The target was a putative phage repressor from Nonomuraea.

Target sequence: MTMRVRVEGDSMRPALVPGDWLLVRRGATVHPGDLVVARLPDDPDRLIVKRAQWHGADGWWLESDNQRASGRRDSWDFGPVQDIVGRVVLRYWPLLRRAPGKR

Starting antibody Fv, with heavy (HC) and light (LC) chains each numbered sequentially: VH: QVQLVESGGGVVRPGRSLRLSCAASGFTFSSHSMNWVRQAPGKGLEWVAYINSRGNSIYYRDSVKGRFTISRDDSKNTLYLQMNSLRTEDTAVYYCARRPRFVIDSSGNRKTGSVWGLGTTVTVSS VL: DIVMTQSPLSLSVTPGEPASISCRSSQSLQQSPEHNLLDWYLQKPGHSPQLLIYLGSNRASGVPDRFSGSGSGTEYTLKISRVEAEDVGVYYCMQTLEYPKTFGQGTKLEIK

Modelled complex:
Amino acid sequence: MTMRVRVEGDSMRPALVPGDWLLVRRGATVHPGDLVVARLPDDPDRLIVKRAQWHGADGWWLESDNQRASGRRDSWDFGPVQDIVGRVVLRYWPLLRRAPGKR
Amino acid sequence: QVQLVESGGGVVRPGRSLRLSCAASGFTFSSHSMNWVRQAPGKGLEWVAYINSRGNSIYYRDSVKGRFTISRDDSKNTLYLQMNSLRTEDTAVYYCARRPRFVIDSSGNRKTGSVWGLGTTVTVSS
Amino acid sequence: DIVMTQSPLSLSVTPGEPASISCRSSQSLQQSPEHNLLDWYLQKPGHSPQLLIYLGSNRASGVPDRFSGSGSGTEYTLKISRVEAEDVGVYYCMQTLEYPKTFGQGTKLEIK
């Protein structure tokens, strides 16, 4: 149904920063601009948070919001992704920062 | 050296089966999506089947659905195509192909490459 | 299925001259202002295909800069600014928007 995910790393700045807690709706329909949780293709036990850009035959093209982040992993590295865990529906902690948005 | 080597092609009569194998080396096979693409003699390229890295997304062209099965064995670094109920129109060279991966070089340019095998020939004739 | 139509189907070029190959799709392949879900491949004689261009305009690794891809919507072009003998072969466009993935018919490039 839902799951909780903590943000690590800087790849989704400024919308998300390390330590942000996200509520994720598993199996939710994804639309362009949504924040999603996906499995890293070469390490499927590792979850990543990225912005869904478009959907093609090979799956969703996912991008980091912060393209300057060192060590970022997105579709420019691994191509489109079919294994989407869920859609981020809310950043619920910390309460006083702006909510995640569409690009 | 990154390499894909197909095997298992041959000459068979219609209605028979063949199993193609594609042995991968020089890269982490389990992290890559794979395709089968075929080419009939004197004809263009035709996509046949796709399997993602986890093996949980699989697609076929309509003309082979129900007859062909793509699979992978990551412990053996091998992609398979089981071809049942073969027809004369299945006659082709069959290529396995690794879906391109994307990289960003030191200059910030986005680049990618592809890896294809040399192909294995399947001939279906009466 | 998305139909991909290439023209010309055959092209004979003097070495050093430019070449241009067109590919038209039966529906738009454009998914963003900068992303068009179309790849270009070259199959040299006796060889398996190799990727030249992905996502409409991006060169694959090791592809010389004399190759360029352009276009949007339903119209796409591969250009070779100065044809060399090693460019001989059959060029294919392929759409990656939906299954089944589909290729154009191929354009055979020959040296005059």

All structures and outcomes described here were computed predictions, and none was confirmed by experiment.

## Candidate 1: HC 52 and 54, LC 37

Aspartate in place of HC Asn52, glycine in place of HC Arg54 and phenylalanine in place of LC Leu37 ranked far lower than the starting design, which served as the reference. HC Arg54 had formed a salt bridge with target Asp83, HC Asn52 had grazed target Gln82, and LC Leu37 had rested against target Trp54. The candidate could not be placed reliably on the target. An acid near Asp83 or crowding at Trp54 may have hurt, but the effects could not be separated.

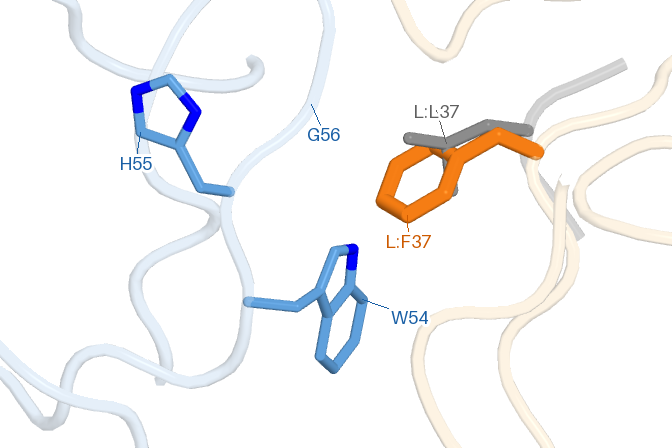
Phenylalanine (orange) in place of LC Leu37 (gray), with target Trp54, His55 and Gly56 in blue. These views use one predicted model apiece and draw its polar contacts as dashes; some don't hold up in repeat predictions, and the text doesn't count them.

## Candidate 2: HC 54

Tyrosine in place of HC Arg54 ranked about level with the reference and was not kept. The arginine had paired with target Asp83 while lying near the like charge of target Arg39. Tyrosine instead lay against target Pro41 and Asp42 and hydrogen-bonded to their backbone, apparently an even trade.

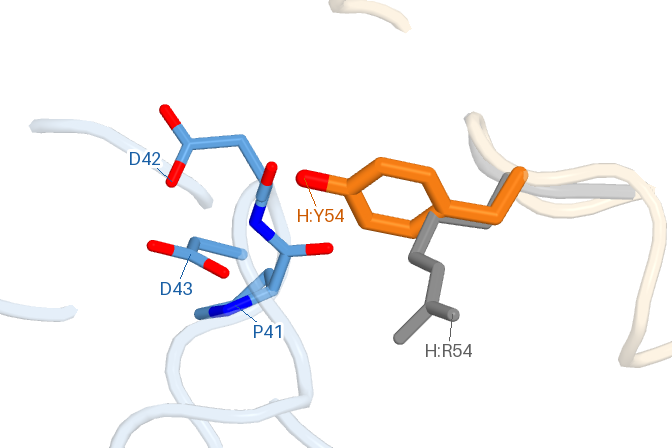
Tyrosine in place of HC Arg54 near target Pro41, Asp42 and Asp43, with the old binder overlaid on the new pose.

## Candidate 3: HC 31 and 53, LC 37

With glutamate in place of HC Ser31, glycine in place of HC Ser53 and phenylalanine in place of LC Leu37, the design ranked far lower. The first serine had touched target Asp42, and the second had just reached target Pro41. No dependable complex emerged. The phenylalanine shared with candidate 1 raised suspicion of crowding at target Trp54, although repulsion between glutamate and Asp42 was also plausible.

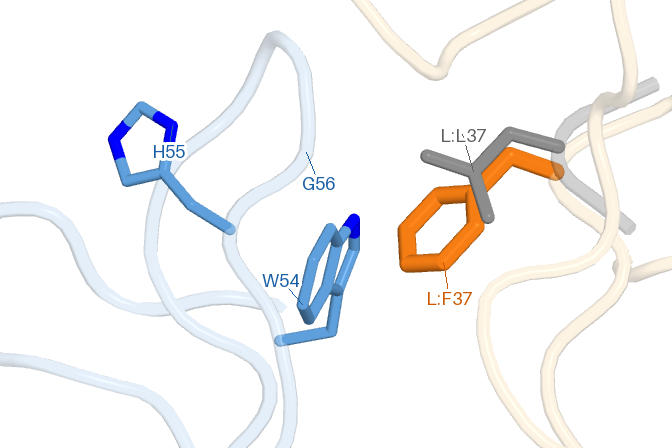
Phenylalanine in place of LC Leu37, beside target Trp54, His55 and Gly56.

## Candidate 4: HC 54

Alanine in place of HC Arg54 left the ranking essentially unchanged, and the reference stood. The salt bridge to target Asp83 disappeared, and alanine found no lasting contact. The bridge therefore seemed to add little overall, perhaps because repulsion from target Arg39 offset it.

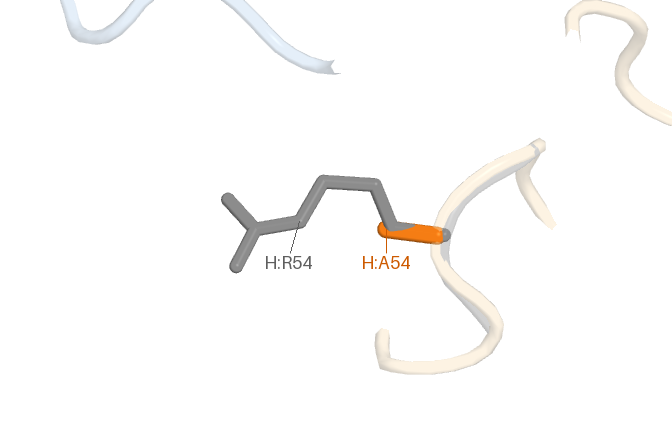
Alanine in place of HC Arg54, with the old binder overlaid on the new pose and no target residue near enough to draw.

## Candidate 5: HC 110

Lysine in place of HC Arg110 ranked alongside the reference and was not adopted. It preserved the contact with target Trp76 but lacked arginine's hydrogen bond to target Gln67, which suggested that this bond was dispensable.

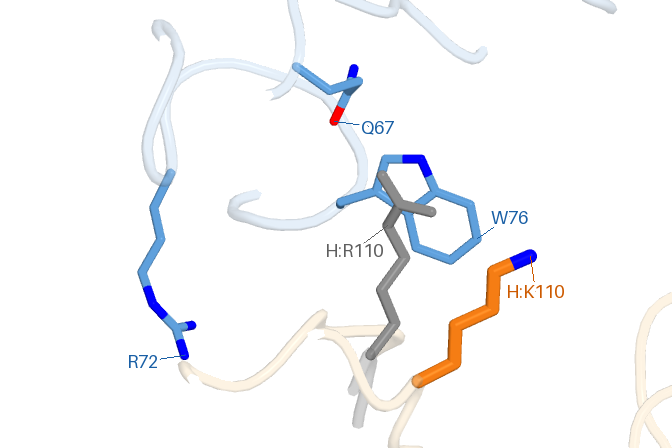
Lysine in place of HC Arg110, with target Gln67, Arg72 and Trp76.

## Candidate 6: LC 97

Proline in place of LC Leu97 sent the design far lower in rank. The leucine had made a main-chain hydrogen bond with the backbone of target Ala57, whereas the candidate had no well-defined position on the target. Proline lacks an amide hydrogen and restricts backbone shape, so it probably disturbed the loop geometry behind that pairing.

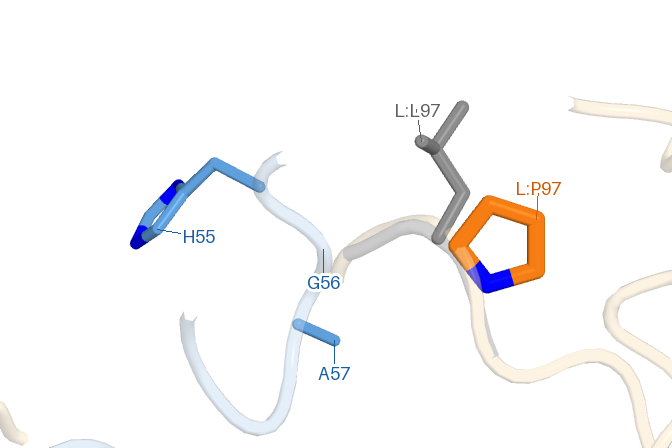
Proline in place of LC Leu97, near target His55, Gly56 and Ala57.

## Candidate 7: HC 59, 99 and 110

This candidate combined threonine in place of HC Tyr59, tyrosine in place of HC Arg99 and tryptophan in place of HC Arg110, and ranked lower. HC Arg99 had contacted target Asp58 and hydrogen-bonded to the backbone of target Phe78 and Pro80. HC Arg110 had leaned on target Trp76, while HC Tyr59 had only brushed target Gln82. The new rings may have been hard to accommodate, but the modelled complex was too uncertain to tell.

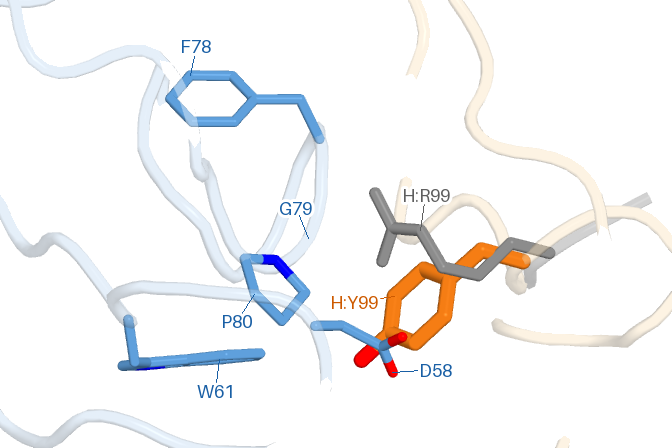
Tyrosine in place of HC Arg99, among target Asp58, Trp61, Phe78 and Pro80.

## Candidate 8: HC 57 and 99

Isoleucine in place of HC Ser57, together with threonine in place of HC Arg99, ranked higher and became the reference. Isoleucine packed against target Gln82, where serine had offered a hydrogen bond. Threonine gave up arginine's bonds to the target backbone and scarcely reached target Asp58, while LC Leu37 gained contact with target Gly56. Added nonpolar surface at HC 57 or reduced bulk at HC 99 could have improved the fit, but neither change was tested alone.

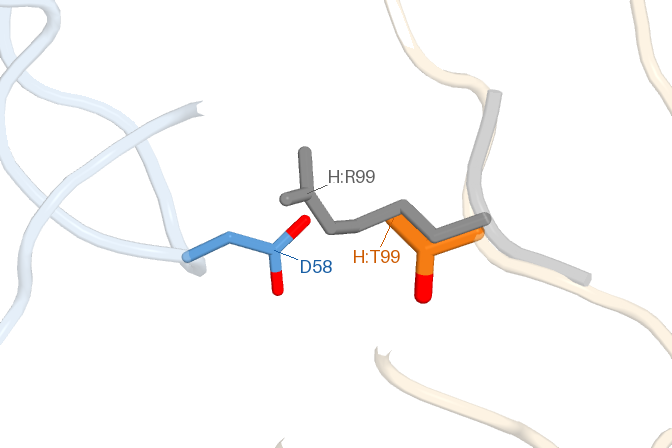
Threonine in place of HC Arg99 near target Asp58, with the old binder overlaid on the new pose.

## Candidate 9: LC 37 and 96

Threonine in place of LC Leu37 and tryptophan in place of LC Thr96 together ranked lower than the new reference. The leucine had covered target Trp54 and Gly56, and LC Thr96 had bonded backbone to backbone with target Ala57. The new contacts could not be established. Either a loss of nonpolar packing or a large ring crowding the paired backbones might have been responsible.

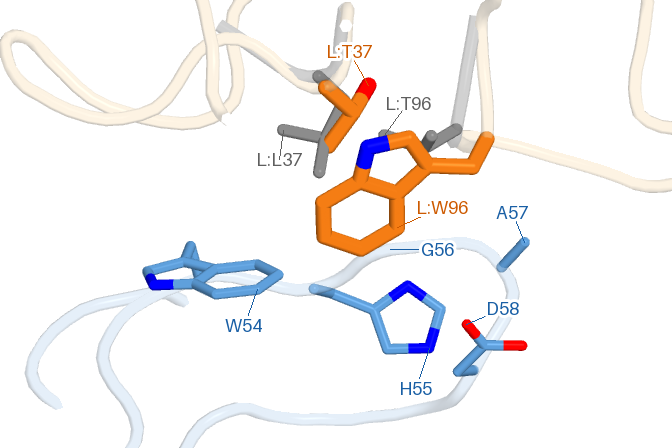
Tryptophan in place of LC Thr96 and threonine in place of LC Leu37, overlaid on the earlier pose beside target Trp54 through Asp58.

## Candidate 10: HC 110

With asparagine in place of HC Arg110, the rank hardly moved, and arginine was retained. The contact with target Trp76 vanished, while HC Arg101 gained one with target Gly79 and LC Gln31 engaged target His55. Either these compensated or HC 110 had contributed little.

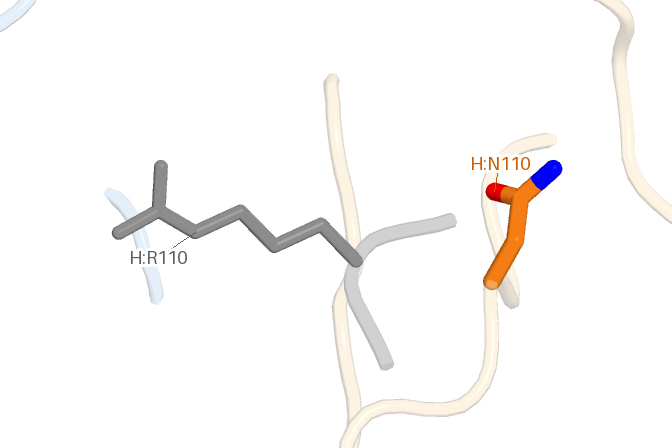
Asparagine in place of HC Arg110, with the old binder overlaid on the new pose and no target residue within drawing range.

## Candidate 11: HC 54 and 102, LC 31

Tyrosine in place of HC Arg54, lysine in place of HC Phe102 and tryptophan in place of LC Gln31 produced a lower rank. In the reference, HC Phe102 had packed against target Trp61, and the other two residues had made only glancing contacts. The candidate's placement was unresolved. Since the tyrosine had been tolerated in an earlier background, a charge replacing an aromatic contact was a plausible cause, though the added tryptophan could not be excluded.

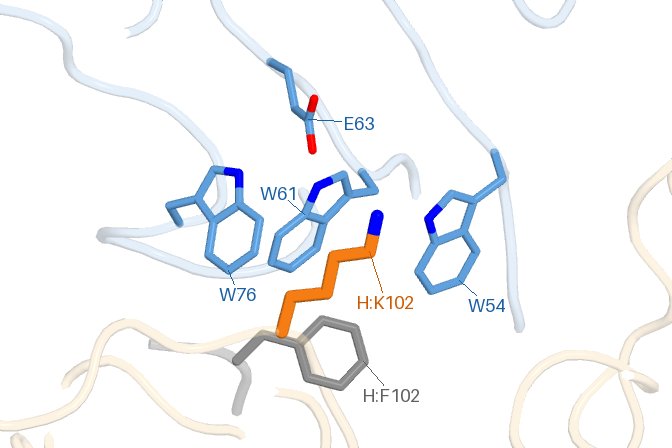
Lysine in place of HC Phe102, with target Trp54, Trp61, Glu63 and Trp76.

## Candidate 12: LC 37

Aspartate in place of LC Leu37 ranked lower. Leucine had lain against target Trp54 and Gly56, and no trustworthy arrangement was found for its replacement. A short, charged side chain probably both lost that packing and resisted burial. Together with the less clear-cut phenylalanine and threonine candidates, this suggested a preference for a medium-sized aliphatic residue.

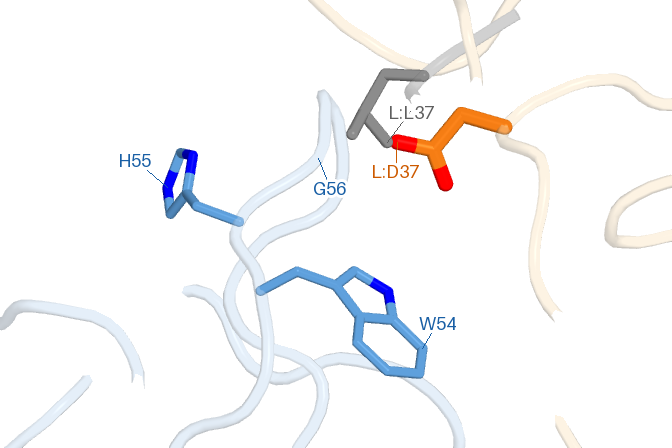
Aspartate in place of LC Leu37, beside target Trp54, His55 and Gly56.

## Candidate 13: LC 55, 98 and 99

Histidine in place of LC Leu55, lysine in place of LC Glu98 and phenylalanine in place of LC Tyr99 ranked far higher, and all three entered the reference. Histidine met target Trp54 as leucine had, and lysine, like glutamate, only skimmed target Ala57. Phenylalanine still lay against Ala57 but lacked tyrosine's hydrogen bond to target Asp58. Elsewhere, the HC gained contacts with target Arg39, Asp42 and Gln82, while the LC lost some packing at target Gly56 and Ala57.

These contacts did not readily explain so large a gain. Reversing the charge at LC 98 may have suited the nearby target Asp58, but no single change could be credited.

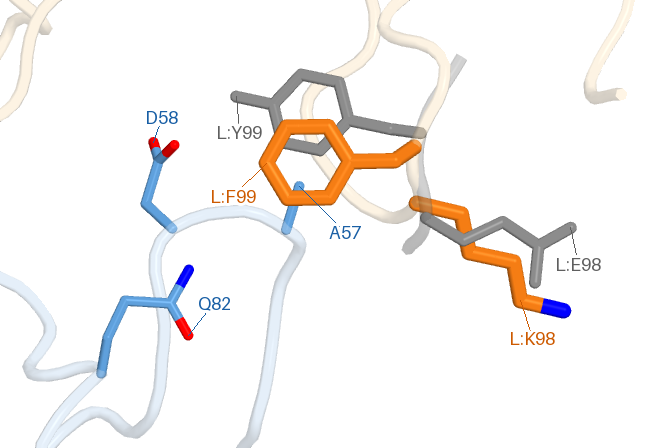
Phenylalanine in place of LC Tyr99 and lysine in place of LC Glu98, with target Ala57, Asp58 and Gln82.

## Candidate 14: HC 52

Tyrosine in place of HC Asn52 ranked higher and was carried forward. Asparagine had touched only target Gln82, whereas tyrosine spanned target Val81, Gln82 and Asp83 and hydrogen-bonded to the Gln82 backbone. Among the neighbouring adjustments, HC Asn56 gained a hydrogen bond to Asp83, and HC Tyr50 shifted its packing from Gln82 to target Asp58. A broad ring with a polar tip seemed well suited to this loop.

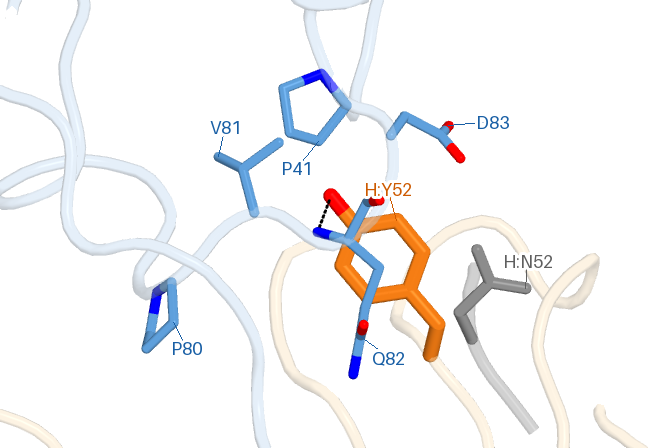
Tyrosine in place of HC Asn52, with target Pro41 and Pro80 through Asp83.

## The resulting design

Candidate 14 was the best overall and ranked far higher than the start. It carried HC Tyr52, Ile57 and Thr99, with LC His55, Lys98 and Phe99, and its interface was predicted with confidence.

Final sequence: VH: QVQLVESGGGVVRPGRSLRLSCAASGFTFSSHSMNWVRQAPGKGLEWVAYIYSRGNIIYYRDSVKGRFTISRDDSKNTLYLQMNSLRTEDTAVYYCARTPRFVIDSSGNRKTGSVWGLGTTVTVSS VL: DIVMTQSPLSLSVTPGEPASISCRSSQSLQQSPEHNLLDWYLQKPGHSPQLLIYHGSNRASGVPDRFSGSGSGTEYTLKISRVEAEDVGVYYCMQTLKFPKTFGQGTKLEIK

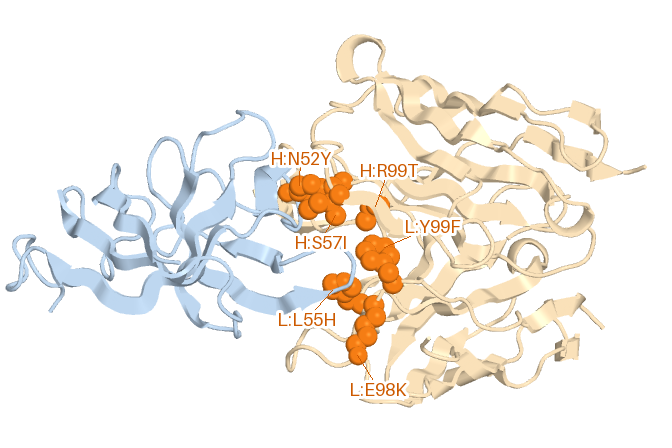
The whole final complex, with the target pale blue, the binder pale orange and side chains that differ from the start as orange spheres.

## What the target asked of a binder

The predictions favored nonpolar or ring-shaped side chains against the target's tryptophans. LC Leu37, His35 and His55 met target Trp54, while HC Phe102 met target Trp61 and Trp76. The evidence was clearest for leucine at LC 37. At the adjoining loop, the favored design paired the backbones of LC Thr96 and Leu97 with target Ala57, laid LC Phe99 against it, and kept a salt bridge from LC Lys101 to target Asp58.

Around target Gln82, the predictions favored broader packing, most clearly from tyrosine at HC 52. Isoleucine at HC 57 and threonine at HC 99 were supported only as a pair, and the three retained LC changes only as a group. HC Arg101 bonded to the backbone of target Asp77 and Phe78 but was never varied, whereas HC 54 and 110 tolerated every single change tried.

For predicted binding, the clearest things to avoid were proline at LC 97 and aspartate at LC 37. Combined changes also cast doubt on phenylalanine or threonine at LC 37, large rings at LC 96 or HC 99, and a charge at HC 102.